# Fitting an antibody to a strand edge flanked by arginines

A site that mixes exposed backbone, small hydrophobic patches and arginines asks several things of a binder at once. Backbone groups need precisely placed hydrogen-bond partners, nonpolar patches need cover, and charges need either water or compensation for losing it. That was the problem posed to an antibody Fv by this target, a DNA-binding protein from Phycisphaerae, or possibly one domain of it.

Target sequence: MIEENKKPLYLGAMARCLRVPATWLRAEADAGRIPHLRAGSALLFDPEVVERIVLDRLRESSTRTKGGDE

Starting Fv: VH: QVQLVQSGAEVKKPGSSVKVSCKASGGSISNYLISWVRQAPGQGLEWMGGIIPIFGTTNYAQKFQGRVTITADESTSTAYMELSSLRSEDTAVYYCAREGELTITSSGSTYTNEGIWGQGTTVTVSS VL: QSALTQPASVSASPGQSITISCTGTSSDIVYMDYASWYQQHPGKAPKLLIFDVNKRPSGVSHRFSGSKSGNTASLTISGLQAEDEADYYCASYGGDDALVFGTGTKVTVL

The structures and binding effects described here came from a structure prediction model, so they are plausible estimates and not measurements. Numbering is sequential along each chain, with no antibody scheme applied. Binder residues are labelled heavy or light, and all others belong to the target.

In the starting model, heavy CDR-H3 paired backbone to backbone with the target strand from His36 to Arg38. CDR-H2 covered Pro8, Tyr10, Leu37 and Leu44, while the light chain faced the helices bearing Arg16 and Arg26. A script chose the edits, and each variant was built on the running best and compared with it.

## The heavy loops around the strand

The first variant combined heavy F55Y and heavy E101K, and it came out ahead in the prediction. In CDR-H2, heavy Phe55 had rested against Pro8 and Leu37, whereas the tyrosine kept only Pro8. In CDR-H3, heavy position 101 grazed Arg38 and Ala39 with either charge. These contacts did not explain the gain or show which edit supplied it. Both were carried forward.

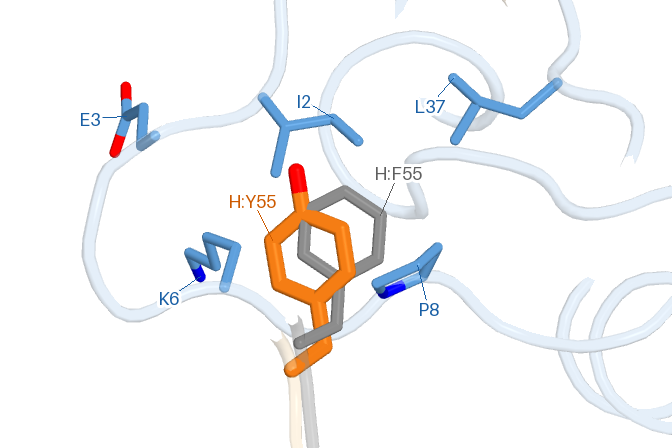
Heavy F55Y near target Pro8 and Leu37, with the old side chain in gray, the new one in orange and target residues in blue. The close-ups each come from a single predicted structure, whose polar contacts are dashed; some don't hold up in repeat predictions, and the text doesn't count them.

Heavy G100A, L102F and Y111F, together with light Y31D, were strongly disfavored by the calculation. Heavy Gly100 and heavy Tyr111 had hydrogen-bonded to the Gly40 backbone, heavy Leu102 had covered Leu37, and light Tyr31 had leaned on Leu11 and Arg26. The model could not place this variant reliably, so the loss could not be traced to any one contact.

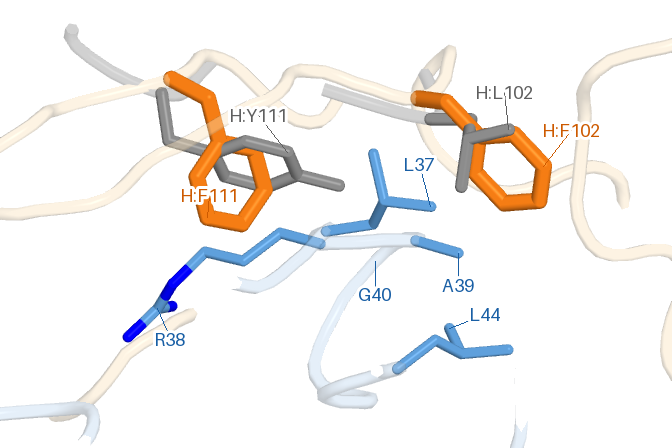
Heavy L102F and Y111F beside target Leu37, Arg38 and Gly40.

## The light chain and the target's helices

Heavy S106T with light D97Q was predicted to diminish binding. The threonine made closer contact with Pro35 than the serine had. In CDR-L3, light Asp97 had hydrogen-bonded to the backbone of Gly12 and Ala13, but glutamine bonded to the Leu43 backbone instead. Gly12 and Ala13 lie at the start of a helix, where free backbone NH groups suit a short carboxylate. Losing that match was a plausible cost, although the edits were not separated.

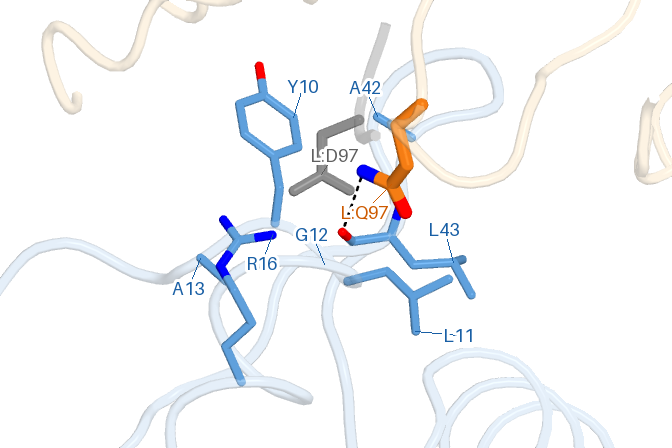
Light D97Q among target Tyr10, Gly12, Ala13 and Leu43.

A variant carrying heavy Y55F, T57N and Y111T plus light D97F came out behind. Heavy Phe55 regained Leu37, and heavy Asn57 added a hydrogen bond to the Pro8 backbone. However, heavy Thr111 lost the tyrosine's bond to Gly40 and scarcely reached Arg38. Light Phe97 lay against Gly12 and Ala22 without bonding to the helix backbone. The lost polar contacts may have outweighed the gains.

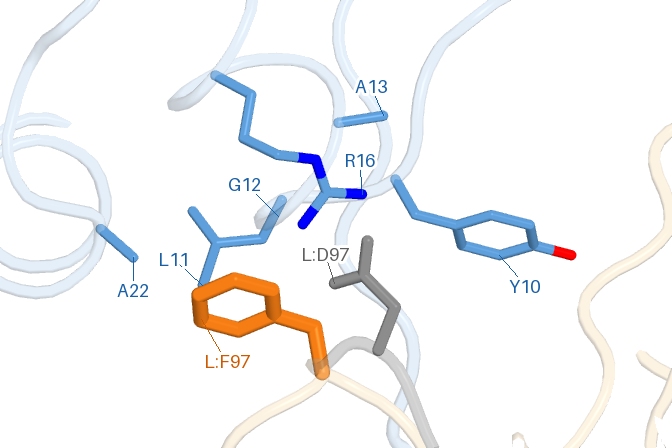
Light D97F near target Gly12, Ala13 and Ala22.

Light Y34E, alone in CDR-L1, was expected to give a weaker binder. The tyrosine had spanned Arg26, Arg38, Ser41 and Leu43 and hydrogen-bonded to Asp30. Glutamate formed a salt bridge with Arg26 and a hydrogen bond with Ser41, but gave up Asp30, Arg38 and Leu43. The new charge pair apparently did not make up for the rest of the change.

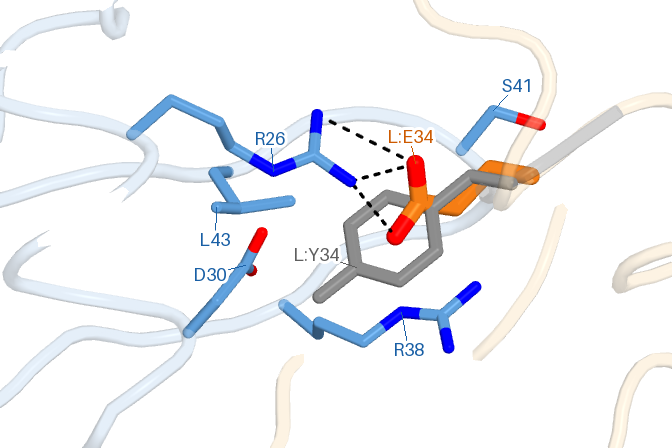
Light Y34E with target Arg26, Asp30, Arg38, Ser41 and Leu43.

## Around Arg38 and the rim of the site

Light D52T left predicted binding about the same and was not kept. This CDR-L2 aspartate had formed a salt bridge with Arg38, which threonine replaced with a hydrogen bond. A neutral polar partner seemed to serve about as well as a charged one.

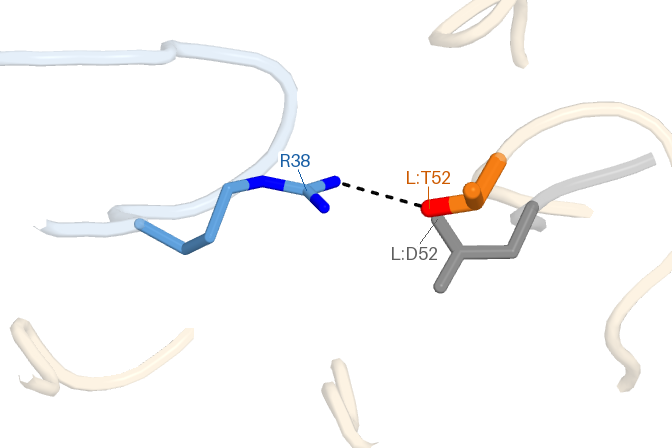
Light D52T facing target Arg38.

Heavy S107G came out level with the running best and was set aside. The serine, in CDR-H3, had made no lasting contact with the target, and glycine only brushed Ala29, Asp30 and His36. Little was gained or lost at the interface.

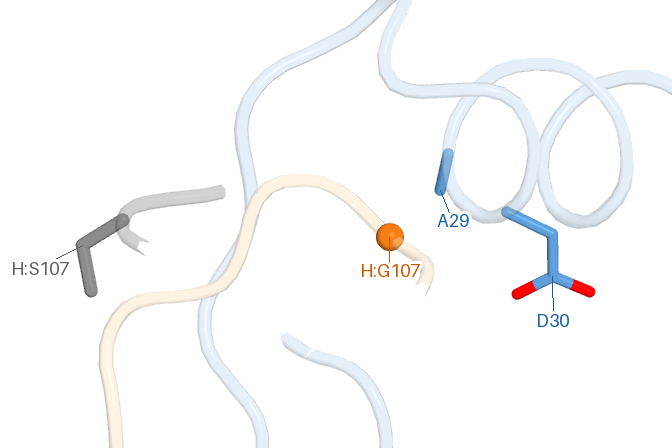
Heavy S107G near target Ala29 and Asp30, with the old binder laid onto the new pose.

The combination of heavy Y55R and Y111L with light Y31N and Y93F was expected to be a far weaker binder. It replaced tyrosines across the interface: heavy Tyr55 on Pro8, heavy Tyr111 on Arg38 and Gly40, light Tyr31 on Leu11 and Arg26, and light Tyr93 on Tyr10, Ser41 and Ala42. Removing so much aromatic surface may have been too disruptive, but no dependable structure emerged to show how.

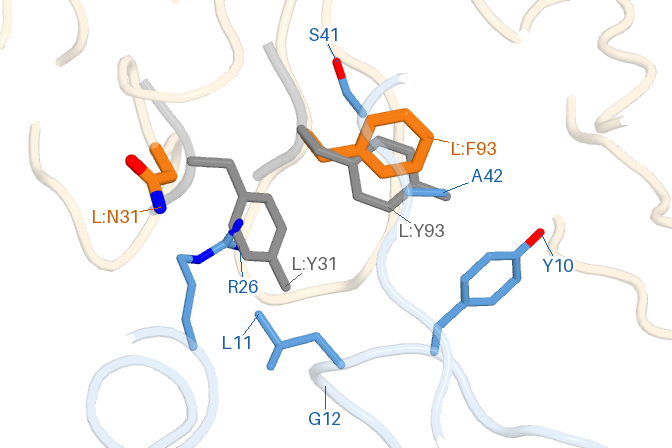
Light Y93F and Y31N near target Tyr10, Leu11, Arg26 and Ser41.

Light Y31Q made no appreciable difference in the calculation, so the running best stood. Glutamine kept the tyrosine's contact with Leu11 and let go of Arg26, suggesting that this CDR-L1 position did not need a ring.

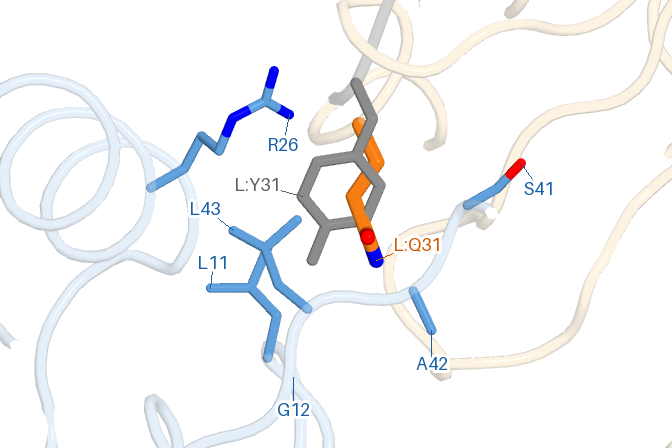
Light Y31Q beside target Leu11 and Arg26.

## CDR-H3 along His36

Heavy I104W, T105H, S107G and G108Q were together predicted to boost binding. Where heavy Ile104 had touched only Leu37, tryptophan stretched across Pro35, His36 and Leu37. Heavy His105 lost some of threonine's hydrogen bonds to His36, but preserved the backbone pairing and the packing against His36 and Arg38. Heavy Gly107 merely skimmed Gly32, and heavy Gln108 had no consistent partner.

A broad ring laid over an intact strand pairing was a likely explanation, though no variant isolated the tryptophan. All four edits entered the running best.

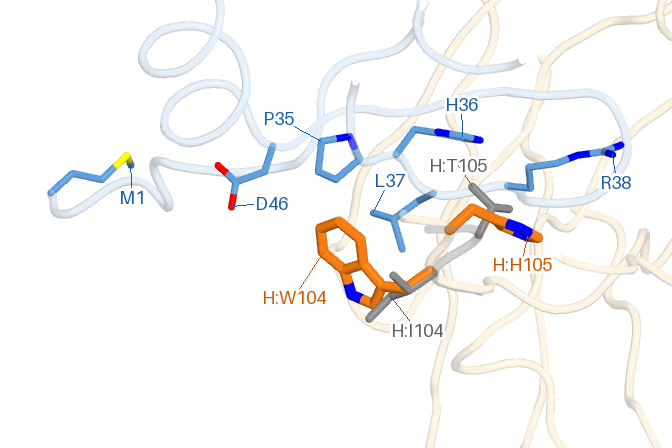
Heavy T105H and I104W along target Pro35, His36, Leu37 and Arg38.

## CDR-L3 and CDR-L1 near Arg16 and Arg26

Light D97Y was disfavored by the calculation. In the running best, light Asp97 both bonded to the Gly12 and Ala13 backbone and formed a salt bridge with Arg16. Tyrosine traded these for packing against Leu11 and Ala22. Elsewhere, heavy Glu99 gained hydrogen bonds to Ser41 and heavy His105 slipped off Arg38. As a lone edit, this was the clearest sign that the helix start preferred a small acid to added bulk.

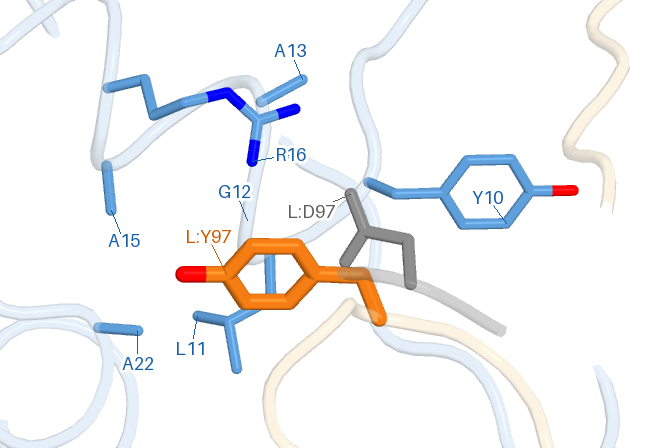
Light D97Y among target Leu11, Gly12, Ala13, Arg16 and Ala22.

Pairing light Y93V with light D97L gave a variant that came out behind in the prediction. Valine retained the tyrosine's contact with Ser41 but lost Ala42. Leucine, whose side chain cannot hydrogen-bond, found no stable contact in place of the aspartate's network. This fitted the other replacements of light Asp97, although the valine may have shared the cost.

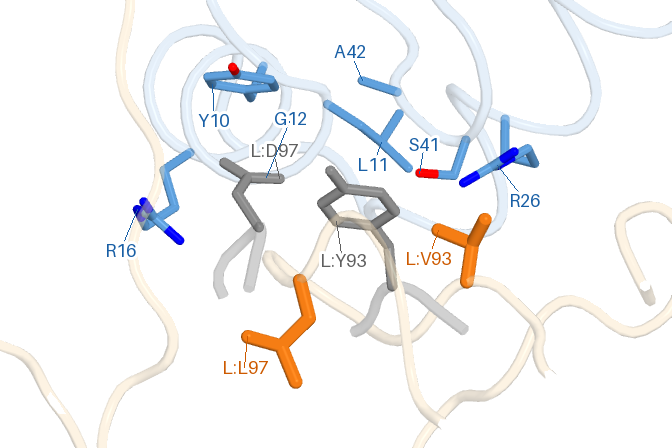
Light D97L and Y93V near target Gly12, Arg16, Ser41 and Ala42.

Light Y34D was expected to make a stronger binder, and it joined the running best. Aspartate gave up the tyrosine's broad packing and its bond to Asp30, only grazing Arg26 and Ser41. The heavy chain also shifted. Heavy Gln108 met Ala31, heavy Asn113 met Gly40, and heavy Tyr111 moved its hydrogen bond from Gly40 to Arg38, while heavy Leu33 and heavy Gly100 lost contacts.

The local contacts did not explain the gain, which may have come from this wider resettling. Charge alone was an unconvincing reason, since glutamate had been disfavored here, albeit before the CDR-H3 edits around His36.

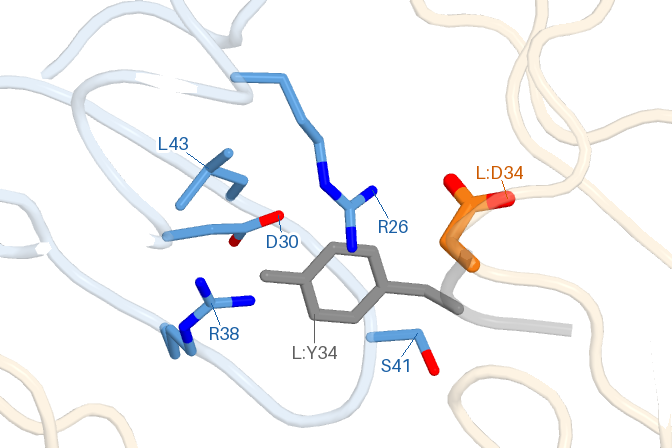
Light Y34D with target Arg26, Asp30, Arg38 and Ser41.

## The Leu44 patch and the Gly40 turn

Heavy I52L, T57N, L102T and H105T came out far behind in the prediction. Beforehand, heavy Ile52 had covered Leu44, heavy Thr57 had lain loosely by Pro8 and Tyr10, heavy Leu102 had covered Leu37, and heavy His105 had paired with His36. The variant's placement was too uncertain to interpret. Both variants that altered heavy Leu102 fared very poorly, hinting that its fit mattered, but each carried other edits.

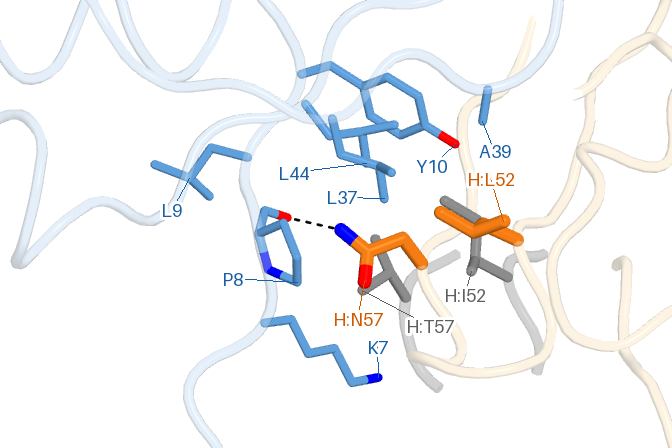
Heavy T57N and I52L near target Pro8, Tyr10 and Leu44.

Heavy I52L with heavy Y55F was predicted to diminish binding. Leucine still touched Leu44 and phenylalanine still touched Pro8, so the contacts offered no clear cause. Side-chain branching or the missing hydroxyl could have mattered in CDR-H2.

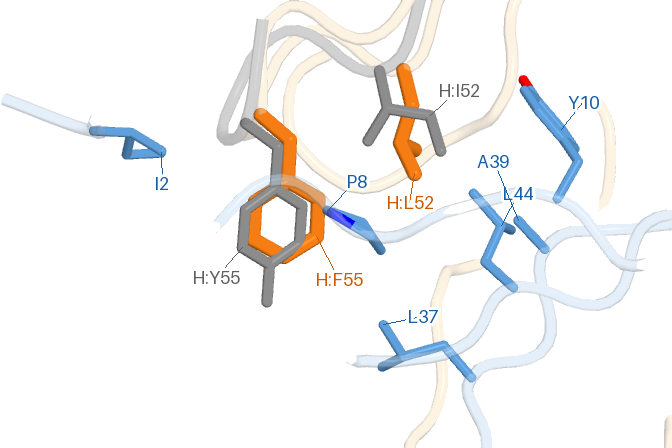
Heavy Y55F and I52L beside target Pro8, Leu37 and Leu44.

With heavy L33I, E99K and G100T plus light D52L, computed binding was essentially unchanged, and the edits were not retained. Heavy positions 33 and 99 stayed at the fringe, while heavy Thr100 settled against Ala39. Light Leu52 gave up the Arg38 salt bridge but lay against Gly40 and Ser41, with a backbone hydrogen bond to the latter. Heavy His105 and heavy Tyr111 lost interactions with Arg38 as heavy Leu102 gained one. The exchanges appeared to cancel.

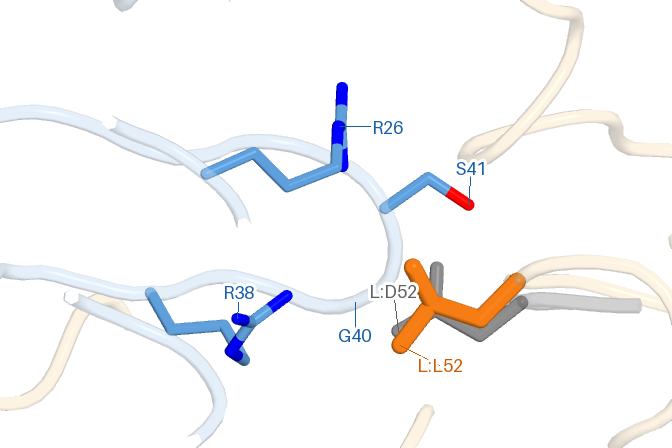
Light D52L near target Arg38, Gly40 and Ser41.

## The whole interface

The overall best design carried heavy F55Y, E101K, I104W, T105H, S107G and G108Q with light Y34D. It was expected to be a far stronger binder than the start, although confidence in its modelled interface was only moderate.

Final Fv: VH: QVQLVQSGAEVKKPGSSVKVSCKASGGSISNYLISWVRQAPGQGLEWMGGIIPIYGTTNYAQKFQGRVTITADESTSTAYMELSSLRSEDTAVYYCAREGKLTWHSGQSTYTNEGIWGQGTTVTVSS VL: QSALTQPASVSASPGQSITISCTGTSSDIVYMDDASWYQQHPGKAPKLLIFDVNKRPSGVSHRFSGSKSGNTASLTISGLQAEDEADYYCASYGGDDALVFGTGTKVTVL

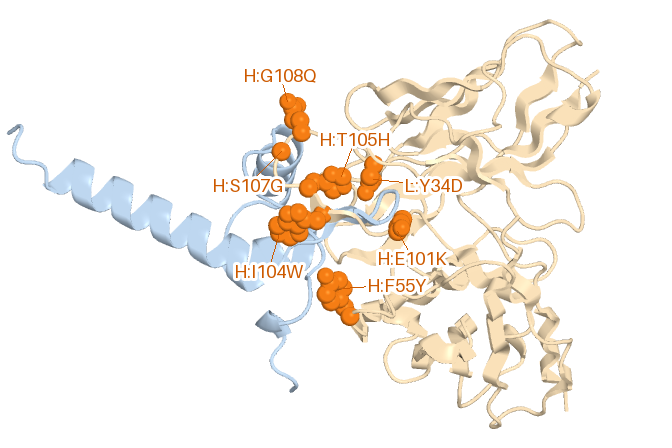
The whole final complex, with the target in pale blue, the binder in pale orange and side chains that differ from the start as orange spheres.

The predictions favored a binder that paired its CDR-H3 backbone with His36 and Arg38, through heavy positions 105 and 103, and covered that strand with sizeable side chains. Heavy Leu102 sat on Leu37, heavy Trp104 spanned Pro35 to Leu37, and heavy Tyr111 offered Arg38 both a ring and a hydrogen bond. Nearby, the favored design placed heavy Ile52 on Leu44, heavy Tyr55 on Pro8 and light Tyr93 on Ala42. The evidence for these side chains came from grouped edits.

On the light chain, the calculation most consistently favored a short acid, light Asp97, at the helix start beside Gly12, Ala13 and Arg16. At light position 34 it favored aspartate over tyrosine in the later background, while light positions 31 and 52 tolerated some neutral replacements. The changes to avoid, by these predictions, were amide, aliphatic or aromatic substitutes for light Asp97, stripping several interface tyrosines at once, and adding a salt bridge without regard for the contacts it displaced.